Fitting a helical minibinder to a peptidase C39 domain

The site on this peptidase C39 domain-containing protein poses a problem of mixed chemistry. Charged side chains lie among hydrophobic ones, on short helices and loops, so a binder must cover greasy surface without stranding a charge away from water or a partner.

Target sequence: MVLNQGQLPTCGPNSCAMVMDTVGLKYDLGKLVTDAKVTTNGARMNDLATAMRNQGLSDAKFTAKISIEDLALATSKGNPVIVAMKLDRGGHAVVVDGITVRNGQQVVAIRDPALGRQYFTPLNEFKEKFMGQAIITNSPK

Starting binder, 89 residues long: GESEEEREERNYRRSREYMRIMNELMRRAMELAERGASKEEYESLLKEFRRKGLEAMKDASPETISTISKFYDQLFLEMAILAELIANQ

All structures and outcomes here are computed, and no experiment backs any statement about binding. Each mutant is compared with the parent sequence, meaning the best design so far.

What happens with E9D and S15Q, both in the binder's first helix?

Prediction: The pair greatly destabilizes the modelled complex, and the parent stays. Binder Glu9 forms a salt bridge with target Lys26, while Ser15 rests on target Tyr27 and Leu29 and hydrogen-bonds to the Leu29 backbone. The mutant has no reliable pose. Aspartate may be too short or glutamine too bulky, but their effects cannot be separated.

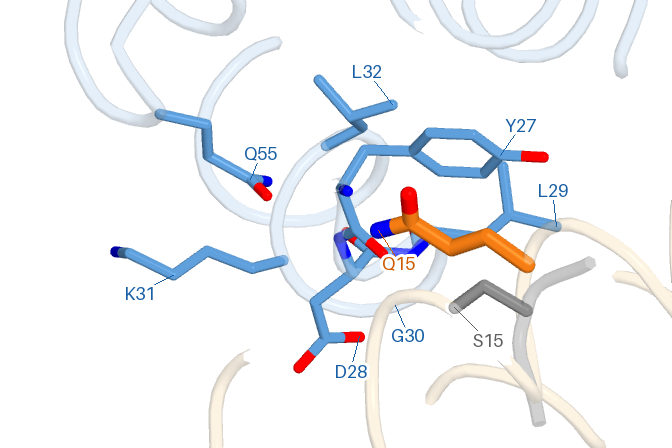
S15Q overlaid on the parent's pose near target Tyr27, Asp28 and Leu29, with the old side chain gray, the new one orange and target residues blue. Throughout, dashed lines are the polar contacts of just the one model drawn; only those that persist from model to model count as bonds in the text.

How does T67I, in the third helix, fare?

Prediction: The modelled interaction gets stronger, and this mutant becomes the parent. Thr67 lies against target Val33, whereas isoleucine reaches target Pro9 and Val38. Replacing a hydroxyl with hydrocarbon probably suits these nonpolar neighbours. The gain comes despite the loss of binder Arg16's salt bridge to target Asp21.

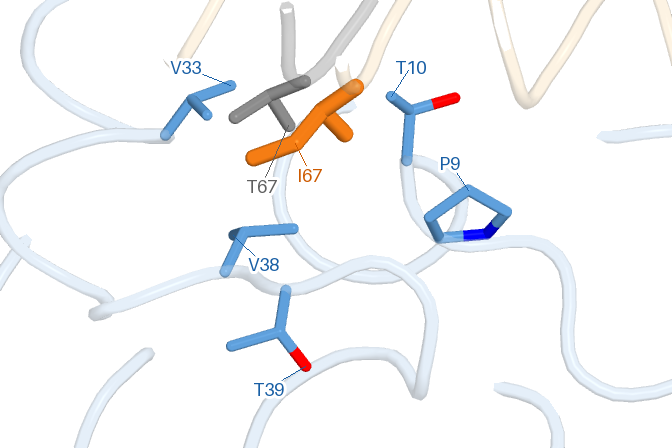
T67I near target Pro9, Val33 and Val38, with the old binder overlaid on the new pose.

What if Y12R, S15N and M26W in the first helix accompany K70F in the third?

Prediction: The combination is predicted to be very harmful and is dropped. In the parent, Tyr12 covers target Lys26 and Tyr27, Ser15 bonds to the target backbone, Met26 meets target Leu3 and Ala114, and Lys70 meets target Thr40. No dependable pose emerges, so no single substitution can be blamed.

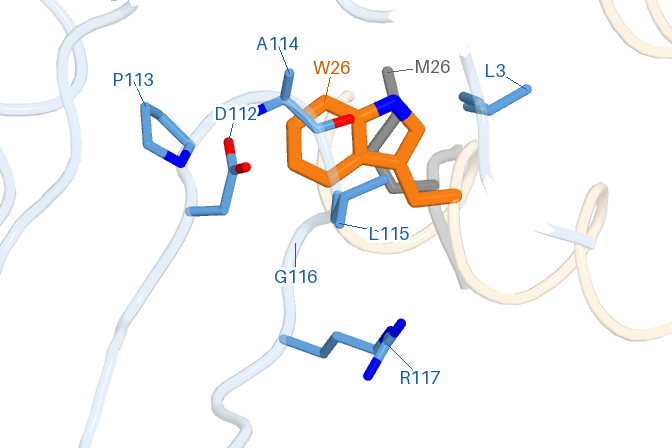
M26W overlaid on the parent's pose near target Leu3, Ala114 and Leu115.

What does Y12I do alone?

Prediction: The modelled interaction gets far weaker, so Tyr12 stays. Its ring lies against target Lys26 and Tyr27, and with isoleucine the binder finds no convincing placement. Hydrophobicity alone seems insufficient here, since a short, branched chain lacks the ring's reach and flat face.

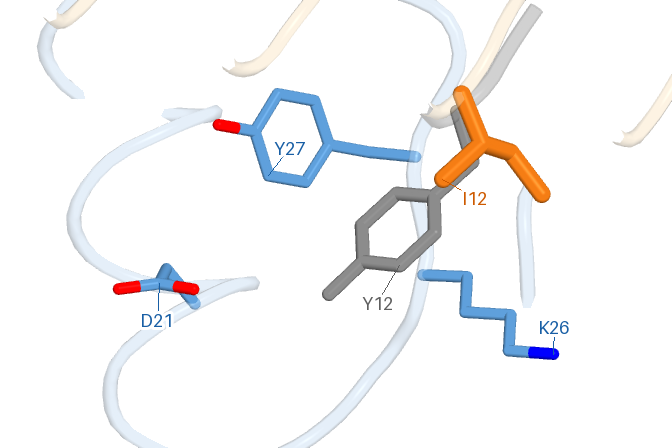
Y12I near target Asp21, Lys26 and Tyr27.

What follows from S15G together with M57F in the second helix?

Prediction: A severe destabilization is predicted, and neither is kept. Binder Ser15 and Met57 both touch target Leu29, and the mutant's position is uncertain. Glycine removes the hydrogen-bonding hydroxyl and tends to loosen helices, while phenylalanine adds rigid bulk. Either could be responsible.

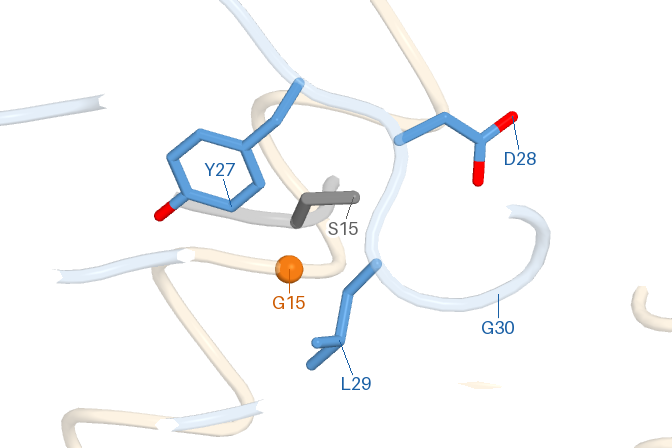
S15G near target Tyr27, Asp28 and Leu29.

What about Y12R by itself?

Prediction: This substitution is predicted to be very harmful, leaving the parent unchanged. Tyrosine's packing on target Lys26 and Tyr27 gives way to no credible pose. Arginine has length but no aromatic ring, and it would bring positive charge near Lys26. Together with Y12I, this points to a need for tyrosine's shape.

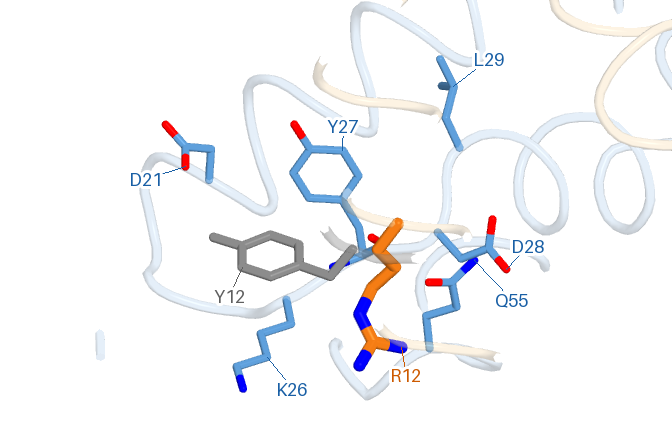
Y12R overlaid on the parent's pose near target Asp21, Lys26 and Tyr27.

How does the third helix respond to I68E and L75K?

Prediction: The pair is predicted to destabilize the complex greatly and is discarded. Ile68 has no consistent target contact in this parent and Leu75 only grazes target Leu3, so lost contacts hardly explain why the pose becomes unreliable. Charges at these hydrophobic positions may disturb the binder's own packing.

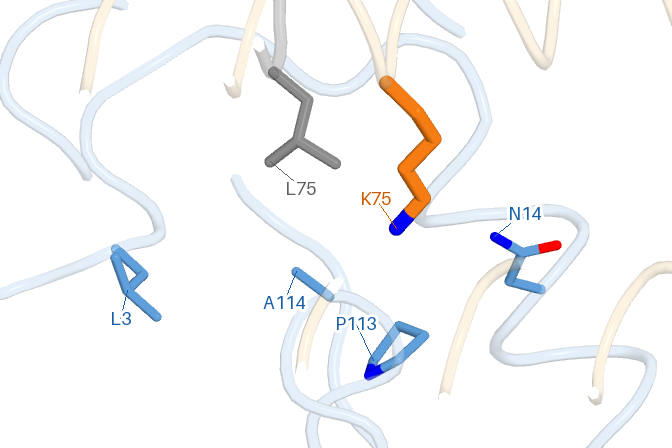
L75K near target Leu3, Asn14, Pro113 and Ala114.

What is the effect of I67M?

Prediction: The modelled interaction gets weaker, and isoleucine is retained. Methionine keeps target Val38 and adds Val33 and Thr39, but gives up Pro9. Elsewhere, binder Leu85 meets target Met1. Touching more residues need not mean fitting better, and the compact, less flexible isoleucine may fill this spot more snugly.

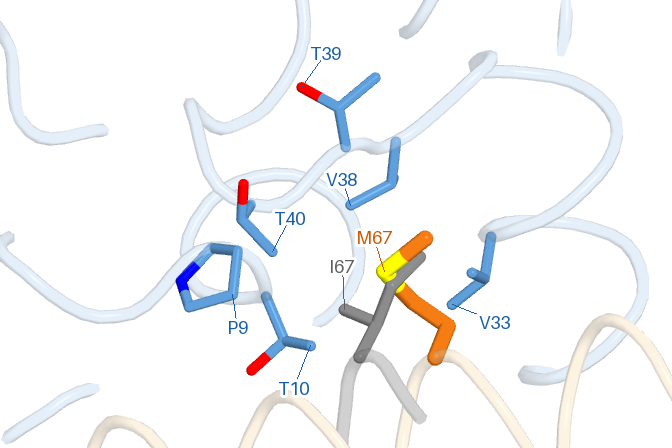
I67M near target Pro9, Val33, Val38 and Thr39.

Does Y42H, in the second helix, matter?

Prediction: It is predicted to be harmless but no help, so the parent stands. Neither ring makes lasting contact with the target. Elsewhere, binder Arg14 pairs with target Asp28 and Glu78 meets target Gln7, while Leu82 leaves target Met1, with no clear net effect.

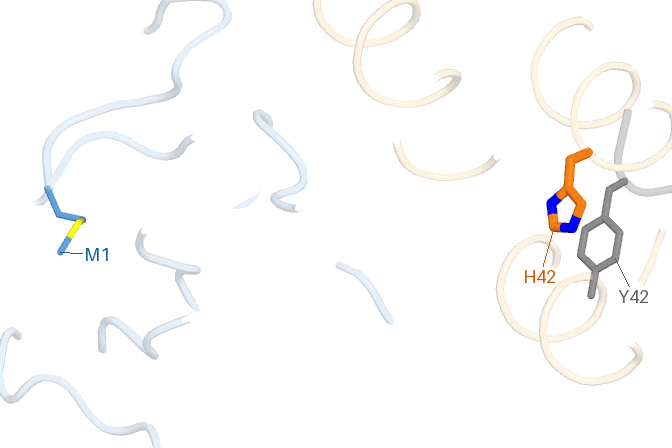
Y42H with target Met1.

What happens when N11F in the first helix joins E78W in the third?

Prediction: The modelled interaction becomes much weaker, and both are rejected. Asn11 hydrogen-bonds to target Asp28, and Glu78 skims target Gln5, Gly6 and Leu8. The mutant cannot be placed with confidence. Phenylalanine cannot supply that hydrogen bond and tryptophan may crowd the loop, though neither is tested alone.

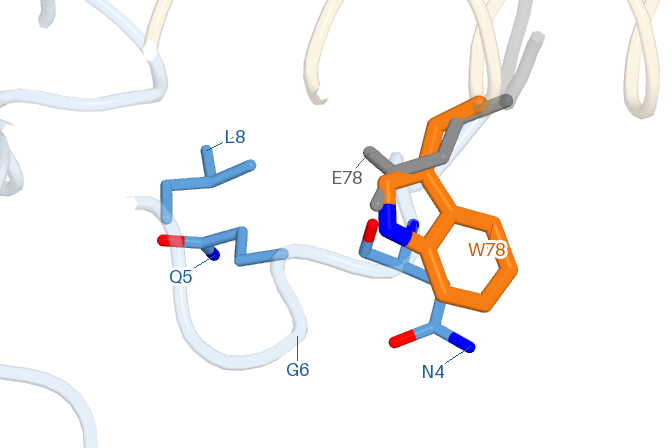
E78W overlaid on the parent's pose near target Gln5, Gly6 and Leu8.

What comes of M30N in the first helix with T64A, M79Y and L85E in the third?

Prediction: Together they are predicted to stabilize the complex, and all pass into the new parent. Met30 only brushes target Leu115 and Arg117, whereas asparagine hydrogen-bonds to the backbone of target Ala114. Ala64 settles on target Gly30, giving up threonine's contact with Val33 and hydrogen bond to Thr34. Tyr79 loses methionine's contact with target Leu3, and position 85 has no regular target contact before or after. Binder Arg14 also gains a salt bridge to target Asp28. The new polar links may contribute, but the credit belongs to the set.

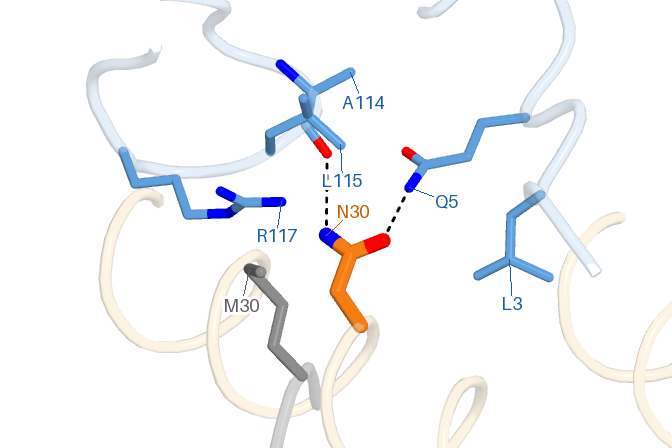
M30N near target Ala114, Leu115 and Arg117.

How does L82I, late in the third helix, compare?

Prediction: The modelled interaction is essentially unchanged, and Leu82 remains. Leucine rests on target Leu3, which isoleucine hardly reaches, while binder Gln74 gains a hydrogen bond to the backbone of target Thr40. These shifts may offset each other, or this edge may simply be tolerant.

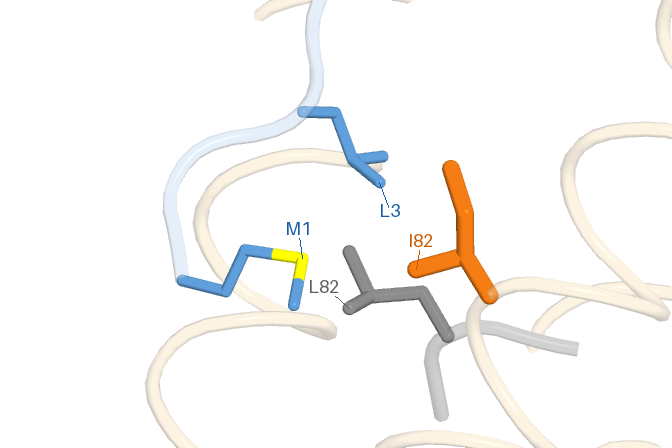
L82I near target Met1 and Leu3.

What do Y18H in the first helix and F71L in the third do together?

Prediction: The pair is predicted to be helpful and is carried forward. His18 keeps tyrosine's contact with target Leu29. Leu71 retains phenylalanine's contacts with target Pro9 and Thr10 and adds Val38 and Thr40, and binder Gln74 now also rests on Thr40. Smaller side chains may let the helices seat more closely, though neither substitution is isolated.

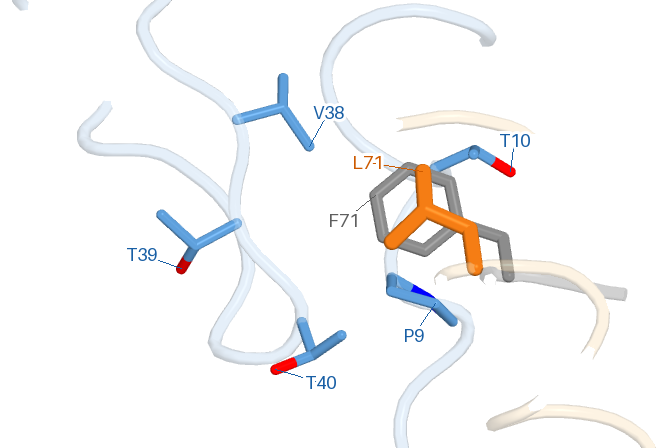
F71L near target Pro9, Thr10, Val38 and Thr40.

What is the outcome of R16L, in the first helix?

Prediction: It greatly destabilizes the modelled complex, so Arg16 stays. Arginine only lightly touches target Asp21 and Tyr27 in this parent, and leucine merely grazes Tyr27. Binder Glu85 gains a salt bridge to target Arg89. These contacts do not explain so large a loss, but Arg16 pairs with Asp21 in the starting design, suggesting that positive charge matters here.

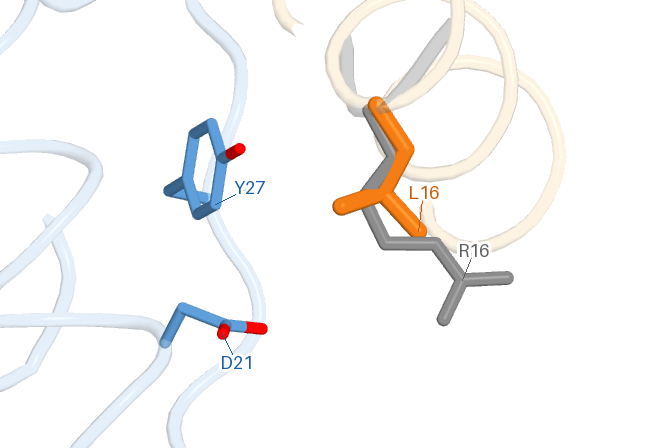
R16L near target Asp21 and Tyr27.

How do N11I and S15V fare as a pair?

Prediction: They are predicted to be very harmful, and the parent is kept. Asn11 lies on target Asp28, and Ser15 fits against target Tyr27, Asp28 and Leu29 while bonding to the backbone. The mutant has no trustworthy pose. Both replacements are nonpolar and branch close to the main chain, which may suit neither this polar stretch nor the binder's helix.

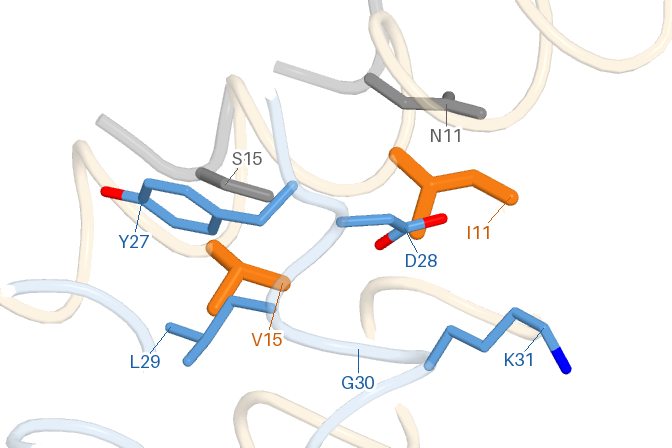
S15V and N11I overlaid on the parent's pose near target Tyr27, Asp28 and Leu29.

What does Y12I do in the current parent?

Prediction: Again the modelled interaction gets far weaker, and tyrosine stays. Here Tyr12 hydrogen-bonds to target Asp21 as well as covering Lys26 and Tyr27. Isoleucine offers neither hydroxyl nor ring and yields no settled pose, so the gains elsewhere evidently do not compensate.

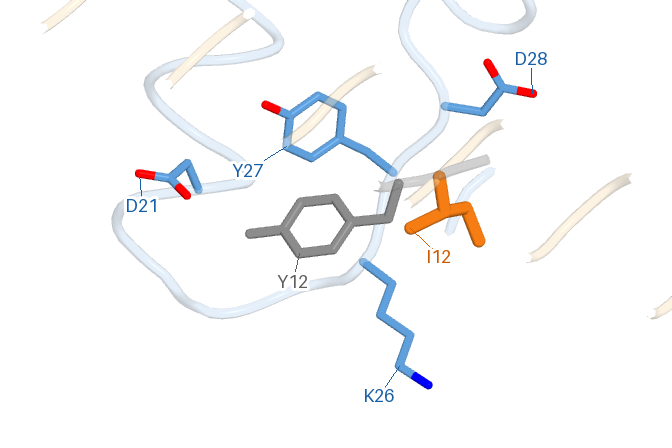
Y12I near target Asp21, Lys26 and Tyr27.

What is the effect of E78I, in the third helix?

Prediction: The complex is predicted to be more stable, making this mutant the parent. Glutamate's salt bridge with target Arg89 is traded for isoleucine's packing on target Leu8. Binder Arg16 also settles on target Tyr27, and Arg27 on target Gly116. Covering a leucine is plausibly worth more here than an ion pair that competes with water.

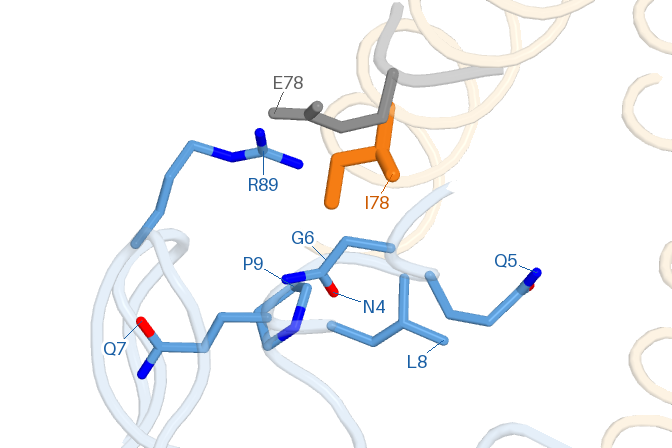
E78I near target Leu8, Pro9 and Arg89.

What happens with E9Y, early in the first helix?

Prediction: A large destabilization is predicted, and Glu9 is retained. Its salt bridge with target Lys26 disappears, and tyrosine scarcely touches that lysine. Binder Tyr79 gains contact with target Leu3, but this apparently cannot replace the charge pairing.

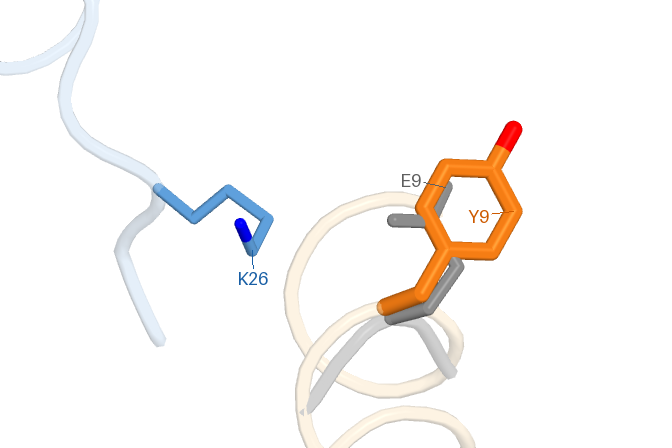
E9Y near target Lys26.

The best design overall carries Y18H, M30N, T64A, T67I, F71L, E78I, M79Y and L85E. It has a confidently modelled interface and is predicted to bind far better than the starting binder.

Final sequence: GESEEEREERNYRRSREHMRIMNELMRRANELAERGASKEEYESLLKEFRRKGLEAMKDASPEAISIISKLYDQLFLIYAILAEEIANQ

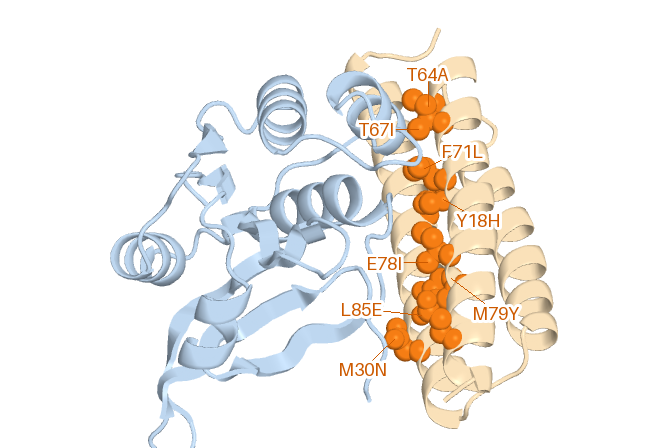
The final complex, with the target pale blue, the binder pale orange and side chains that differ from the start as orange spheres.

What does this target want from a binder? Along the first helix, the predictions favor specific polar partners: Glu9 for target Lys26, Arg16 for target Asp21, and Tyr12 to bond with Asp21 while covering Lys26 and Tyr27. Single substitutions support each of these. Small, polar Ser15 at the target Leu29 backbone and Asn11 at target Asp28 also look worth keeping, although they are only ever changed alongside other residues. Arg14's salt bridge to target Asp28 and Asn30's bond to the target Ala114 backbone extend this polar network.

Along the third helix, the predictions favor medium-sized aliphatic side chains: Ile67 at target Val33 and Val38, Ile78 at target Leu8 and, with less direct evidence, Leu71 at target Pro9, Thr10 and Val38. They argue against nonpolar replacements at binder positions 9, 12 and 16, arginine at 12, methionine in place of Ile67, and charging positions 68 and 75 together. Positions 42 and 82 tolerate the modest changes tried.